# Shaping a minibinder against an Arf-GAP domain

The surface this binder covers is a patchwork of helices and loops, where hydrophobic side chains lie beside a proline-rich stretch and a few charged residues. It belongs to an Arf-GAP domain-containing protein from Selaginella moellendorffii, and a 63-residue minibinder meets it with two helices.

Target sequence: MASNAAARAQKEADSHLKALMAWPENQKCADCGASKPRFASITLAVFLCNRCYGIHRGVGAHITRTKCVGLDRWTPEEVHRMKCIGNAVAAAYWEQRLPQGIQRPSPESPDSEVERWIRDKYEKRLFCPPDLPPPEAPKFAIEVLQRVFFADTLLKGL

Starting binder sequence: MSERERRREELKRRIRRIFRRELSPYVETLKNGSEDEKAEAAREAQVRYYRLRAEALKMIASQ

Here is the predicted structure of the unmutated complex.
Amino acid sequence: MASNAAARAQKEADSHLKALMAWPENQKCADCGASKPRFASITLAVFLCNRCYGIHRGVGAHITRTKCVGLDRWTPEEVHRMKCIGNAVAAAYWEQRLPQGIQRPSPESPDSEVERWIRDKYEKRLFCPPDLPPPEAPKFAIEVLQRVFFADTLLKGL
Amino acid sequence: MSERERRREELKRRIRRIFRRELSPYVETLKNGSEDEKAEAAREAQVRYYRLRAEALKMIASQ
């Protein structure tokens, strides 16, 4: 019974992740734009190609922890974070303040250029808003709207 | 209060009004939708929020 329940839970997680990977925003790697990413950062809640997944592992688990879809075990909470965030929300936060003249890498970019981009974005936090935490997967409904409707914190630090 | 401070406060009020208008369409779904509907609305609302915030900061900085 317990082993069958664990197997069903993992099949359920894989099914959810497959559906998420079909969304247009998740069909390209969050960091270099390579097609059909099958890896993820569960910390950043983004889908990654094999190359960028490897680079993330070199950055360190204190910044980004990674899993392979279909091979690693995923918790319901990790799947939920992917549902609530994903590549579009993550990009809107992590790349919000990208200066003109800074170009995103492409699938054809050298590995060293992609690594610099990944470290600049997530480790050095060069392009995200300095006064906001990264996206979370709380019950965002009320909390996001509370920031907008009830809080002078919308423009805090200005 | 200086004229610059008054204009800045008025701009912030306009920005809040824009945010409420642009994000209010998500409120019902975020409160009462299915889990999948809530997740989709949360993603769309968050993307719009971050983009609107980035534009608002540019507007205030240009004052």

All structures and binding effects described here are predicted by computer, with none measured in a laboratory. Each variant changes the binder and is compared with the parent sequence, meaning the best design so far. Only changes from a variant that improves on it are carried forward.

## 1. Ile15Leu

Is Ile15Leu a neutral change for predicted binding? Yes, it is about neutral, so the parent sequence stays. On the binder's first helix, isoleucine only grazes target Leu155, while leucine rests against it. The closer fit brings no evident benefit.

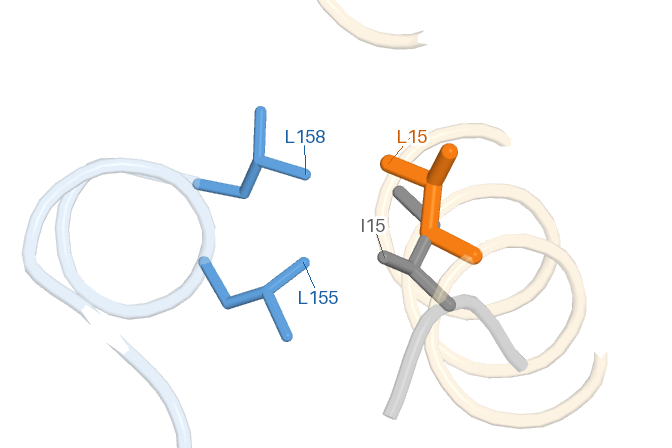
Ile15Leu beside target Leu155 and Leu158, with the old side chain gray, the new one orange and target residues blue. The close-ups each come from a single predicted structure, whose polar contacts are dashed; the description keeps to bonds found in a majority of the models.

## 2. Asp36Leu/Ala42Tyr/Arg43Lys

What is the predicted binding outcome of Asp36Leu/Ala42Tyr/Arg43Lys? A reduction, and the variant cannot be placed reliably on the target. In the parent's second helix, Asp36 forms a salt bridge with target Lys83, Ala42 has no steady partner, and Arg43 lies against target Trp23, Cys84 and Val89. Leucine cannot make that bridge, tyrosine adds bulk and lysine lacks arginine's broad tip, so any of them could be responsible.

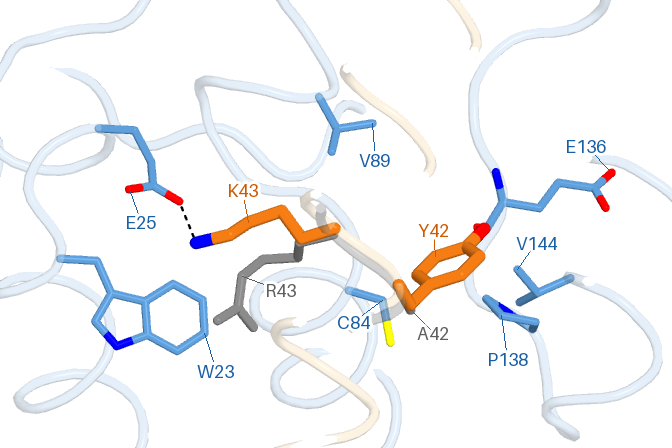
Arg43Lys and Ala42Tyr near target Trp23, Glu25, Cys84 and Pro138.

## 3. Tyr49Trp/Tyr50Met/Arg53Ser

Does Tyr49Trp/Tyr50Met/Arg53Ser bring a gain in affinity? No, modelled affinity falls, with no dependable bound arrangement. In the parent, Tyr49 touches target Leu132, Val148 and Leu154, Tyr50 meets target Ala92, Tyr93 and Pro135, and Arg53 pairs with target Asp131. Reshaping both aromatic residues while removing a charge probably unsettles this part of the second helix.

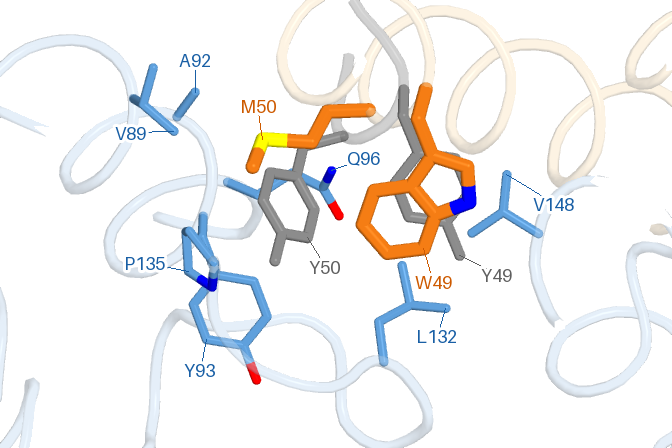
Tyr50Met and Tyr49Trp among target Ala92, Tyr93, Leu132, Pro135 and Val148.

## 4. Val27Phe/Lys38Arg/Val47Leu

Does the Val27Phe/Lys38Arg/Val47Leu variant show enhanced affinity over the parent sequence? Yes, predicted affinity rises, and it becomes the new parent. On the first helix, Phe27 keeps valine's contact with target Leu145 and also reaches target Phe149. Leu47 covers target Ala88 and Val89, as valine did, and neither residue at binder position 38 has a steady partner. Larger hydrophobic side chains may fill the interface better, though no change is tested alone.

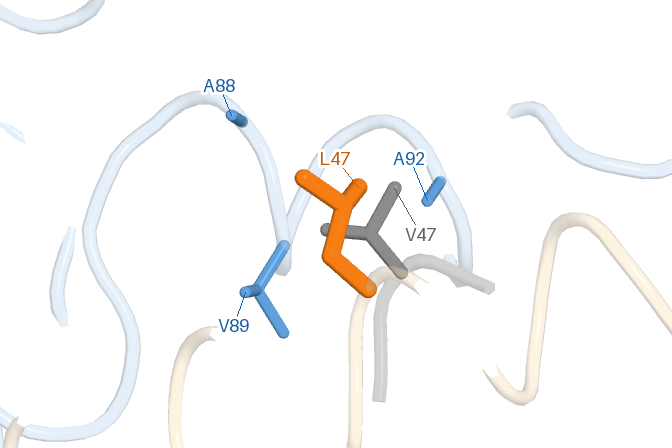
Val47Leu beside target Ala88, Val89 and Ala92.

## 5. Arg20Leu/Leu30Met/Arg43Gln

Is Arg20Leu/Leu30Met/Arg43Gln neutral as far as binding goes? No, it is predicted to be detrimental. Leu20 loses arginine's contact with target Phe149, while Met30 adds one with target Ile142. Arg43 in this parent meets target Trp23, Cys84 and Val89 and forms a salt bridge with target Glu25, but the shorter, uncharged glutamine touches target His80 instead. The binder shifts, and its Asp36 loses the bridge to target Lys83.

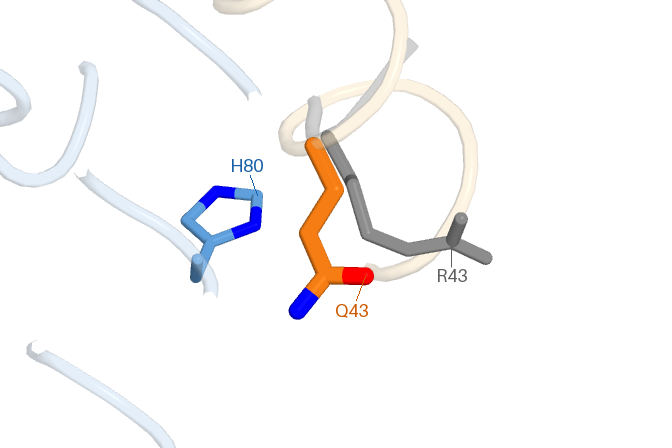
Arg43Gln near target His80, with the old binder laid onto the new pose.

## 6. Ala42Glu/Leu57Phe

What does Ala42Glu/Leu57Phe do to binding? It causes a large predicted reduction and leaves the binder's position uncertain. The parent's Ala42 sits against target Cys84 and Pro138, and its Leu57 against target Leu154. A charge may be unwelcome at the first of these nonpolar spots, or a rigid ring may fit the second poorly.

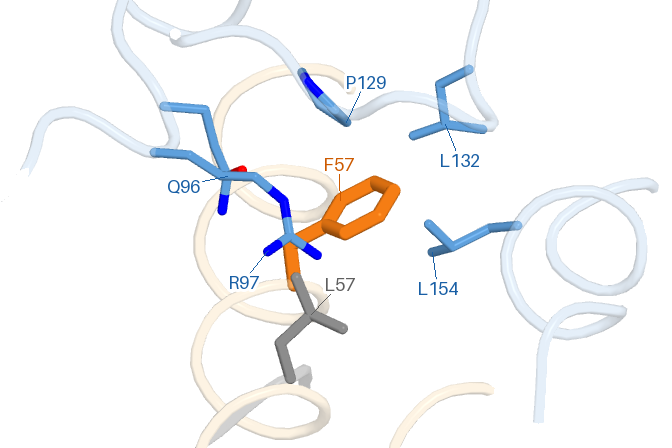
Leu57Phe near target Gln96, Pro129, Leu132 and Leu154.

## 7. Arg38Gln/Ala39Asn/Tyr50Pro

Is Arg38Gln/Ala39Asn/Tyr50Pro a gain-of-affinity combination? No, computed affinity drops sharply, and no trustworthy pose emerges. In the parent, Arg38 has no steady partner, Ala39 touches target Lys83, and Tyr50 nestles among target Val89, Ala92, Tyr93, Leu132 and Pro135. Proline is a likely culprit, since it both removes that ring and tends to disrupt helices.

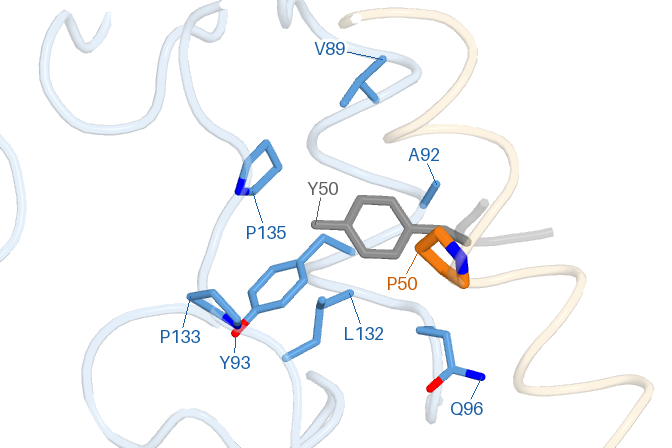
Tyr50Pro among target Val89, Ala92, Tyr93, Leu132 and Pro135.

## 8. Ala42Met/Gln46Asn/Tyr50Phe

Does the Ala42Met/Gln46Asn/Tyr50Phe variant bind more tightly than the parent sequence? No, predicted binding is greatly diminished. Met42 extends alanine's reach to target Leu145 and Phe149, but the shorter Asn46 loses glutamine's hydrogen bonds to the target backbone at Cys84 and Glu136. Phe50 keeps most of the ring's packing while losing touch with target Val89 and Gln96. The added hydrophobic contact apparently cannot offset these losses.

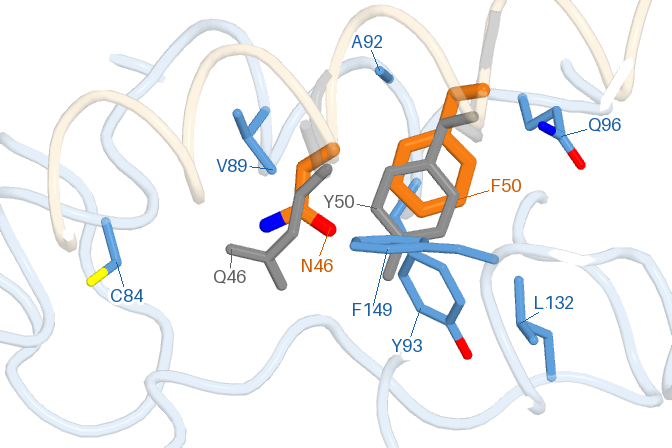
Tyr50Phe and Gln46Asn near target Cys84, Val89, Tyr93 and Gln96.

## 9. Leu23Pro

Is Leu23Pro a neutral change? No, it harms predicted binding. Leucine rests on target Val148, whereas proline makes no lasting contact. Proline also lacks the backbone hydrogen used in helical bonding, so the cost may come from strain in the first helix as well as lost packing.

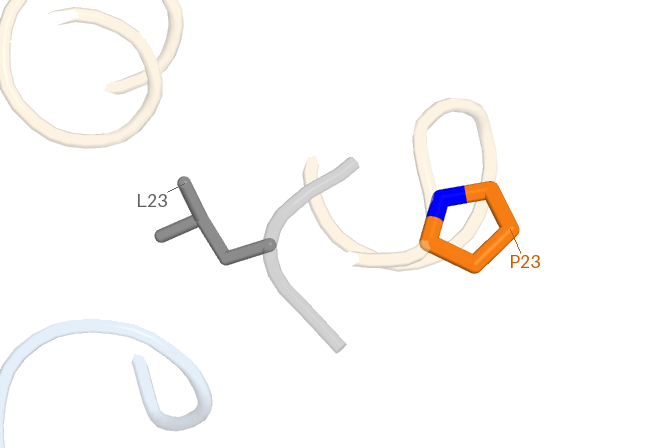
Leu23Pro, with the old binder laid onto the new pose and no target residue near enough to draw.

## 10. Lys12Met/Arg43Val

What is the binding outcome of Lys12Met/Arg43Val? A predicted reduction. On the first helix, Met12 keeps lysine's contact with target Leu155 but lets go of target Leu158. Val43 still touches target Cys84 and Val89, but loses target Trp23 and the salt bridge to target Glu25. This suggests that arginine's length and charge are useful here.

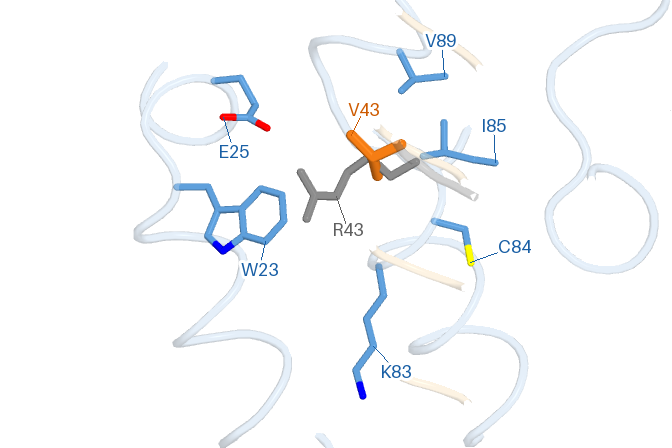
Arg43Val beside target Trp23, Glu25, Cys84 and Val89.

## 11. Ala42Leu/Leu57Ala

Does Ala42Leu/Leu57Ala yield a gain in affinity? Yes, modelled affinity improves greatly, and this becomes the parent sequence. Leu42 keeps alanine's contact with target Cys84, though not with target Pro138, and Ala57 touches target Leu158 where leucine met target Leu154. New hydrogen bonds run from binder Tyr50 to the target backbone at Pro133, and from binder Arg53 to that at Leu154 and Lys156. A smaller residue at 57 may let the target loop settle closer, but the two changes cannot be separated.

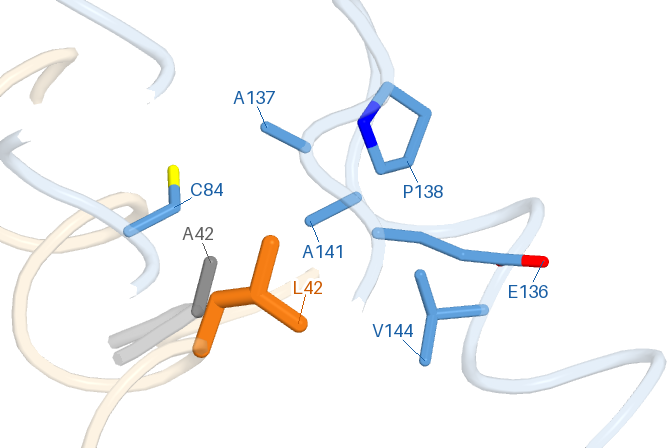
Ala42Leu near target Cys84, Pro138, Ala141 and Val144.

## 12. Leu23Val/Gln46Asp

Does the Leu23Val/Gln46Asp variant show enhanced affinity over its parent? No, expected affinity is much lower, and its placement is unreliable. The parent's Leu23 now touches target Phe149, and its Gln46 bonds to the target backbone at Cys84 and Glu136. Aspartate, like asparagine earlier, may be too short to span that gap, while valine offers less reach than leucine and suits helices less well.

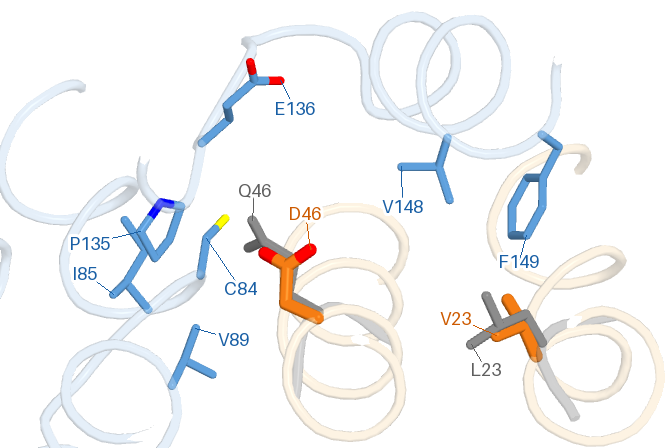
Gln46Asp and Leu23Val laid onto the earlier design's pose, near target Cys84, Glu136, Val148 and Phe149.

## 13. Ile18Arg

Is Ile18Arg neutral for binding? No, it is predicted to be beneficial and joins the parent sequence. Neither residue at this first-helix position steadily touches the target. Nearby, binder Arg16 gains a salt bridge with target Asp152 and binder Phe19 gains packing against target Val148 and Phe149, while binder Ile15 leaves target Leu155. The effect seems indirect, and the contacts do not reveal its cause.

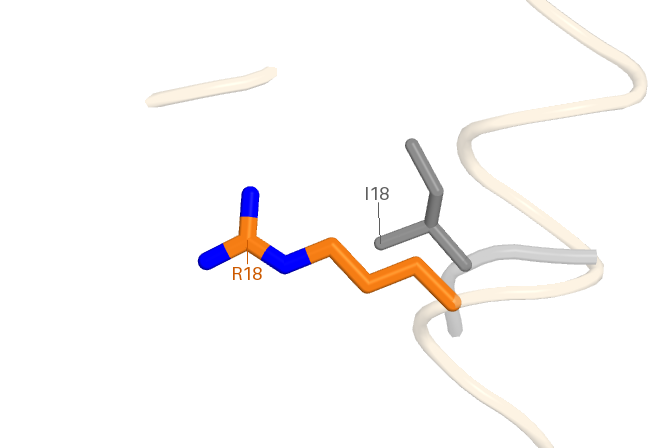
Ile18Arg, with no target residue close enough to draw.

## 14. Leu42Met/Arg43Leu/Ala57Thr

How does binding respond to Leu42Met/Arg43Leu/Ala57Thr? With a large predicted reduction. Met42 trades target Ala141 for Pro138. Leu43 touches target Cys84 and Val89, but loses arginine's contacts with target Trp23 and Ile85 and its hydrogen bond to the target backbone at Lys83. Thr57 gives up target Leu158 and only brushes target Leu154. Nonpolar packing again seems a poor substitute for Arg43, although the other changes may share the blame.

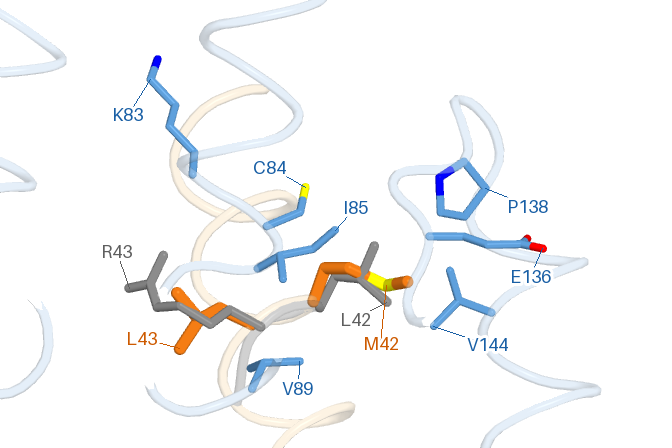
Arg43Leu and Leu42Met near target Lys83, Cys84, Ile85, Val89 and Pro138.

## 15. Arg53Tyr

Is Arg53Tyr a gain-of-affinity substitution? No, predicted affinity is about unchanged, so arginine stays. Tyrosine gives up the hydrogen bonds to the target backbone at Leu154 and Lys156, but retains most of the packing and adds target Pro129 and Leu155. Broader hydrophobic contact may roughly repay the lost bonds.

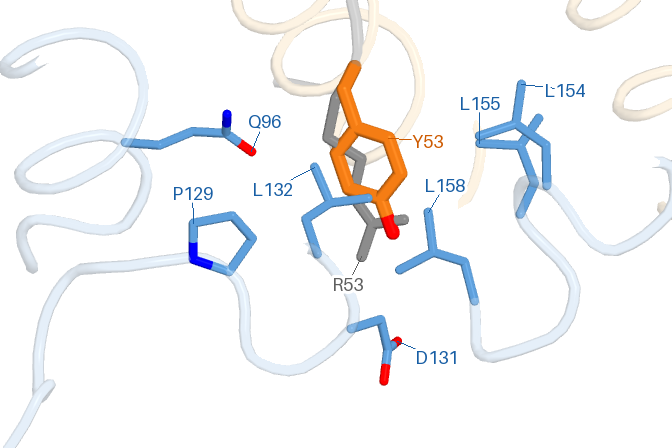
Arg53Tyr among target Pro129, Leu132, Leu154, Leu155 and Leu158.

## 16. Arg43Glu/Tyr50Met/Ala56Thr

Does the Arg43Glu/Tyr50Met/Ala56Thr variant surpass the parent sequence in affinity? No, computed affinity is far lower, with no convincing bound pose. Glutamate reverses the charge of Arg43, which lies against target Trp23, Cys84 and Ile85. Methionine lacks both the ring of Tyr50 and the hydroxyl that can bond to the target backbone at Pro133 and Pro134. Ala56 only skims target Leu155 and Leu158, so its replacement probably matters less.

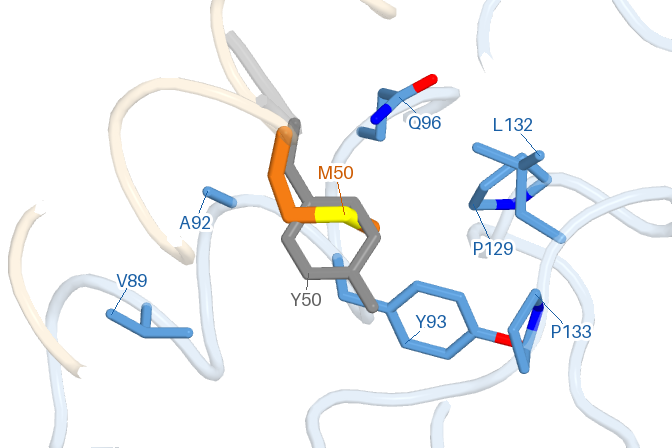
Tyr50Met laid onto the earlier design's pose, near target Val89, Tyr93, Leu132 and Pro133.

## What this target wants from a binder

The best design is variant 13, which carries Ile18Arg/Val27Phe/Lys38Arg/Ala42Leu/Val47Leu/Leu57Ala. It is predicted to bind far better than the start, with a confidently modelled interface.

Final binder sequence: MSERERRREELKRRIRRRFRRELSPYFETLKNGSEDERAEALREAQLRYYRLRAEAAKMIASQ

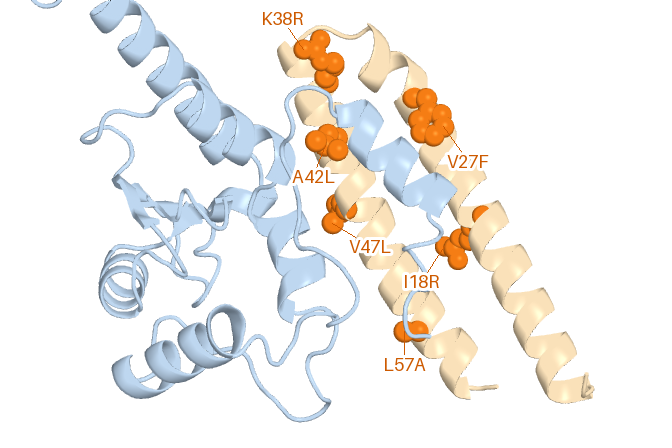
The final complex, with the target pale blue, the binder pale orange and side chains that differ from the start as orange spheres.

The predictions favor a second helix that combines packing with hydrogen bonds to the target backbone. Binder Arg43 supplies a long, positive side chain beside target Trp23 and Cys84, binder Gln46 spans target Cys84 and Glu136, and binder Tyr50 sets its ring between a target helix and the proline-rich loop. Every variant that replaces one of these fares worse, though always with other changes present.

Around this core, the predictions favor hydrophobic binder residues: Leu23, Phe27 with Leu47, and Leu42 paired with a small Ala57. Arginine is preferred to isoleucine at position 18, outside the direct contacts, while position 53 accepts arginine or tyrosine. They argue against proline in either helix, shorter side chains at 43 and 46, and trading the core's hydrogen bonds for extra hydrophobic contact.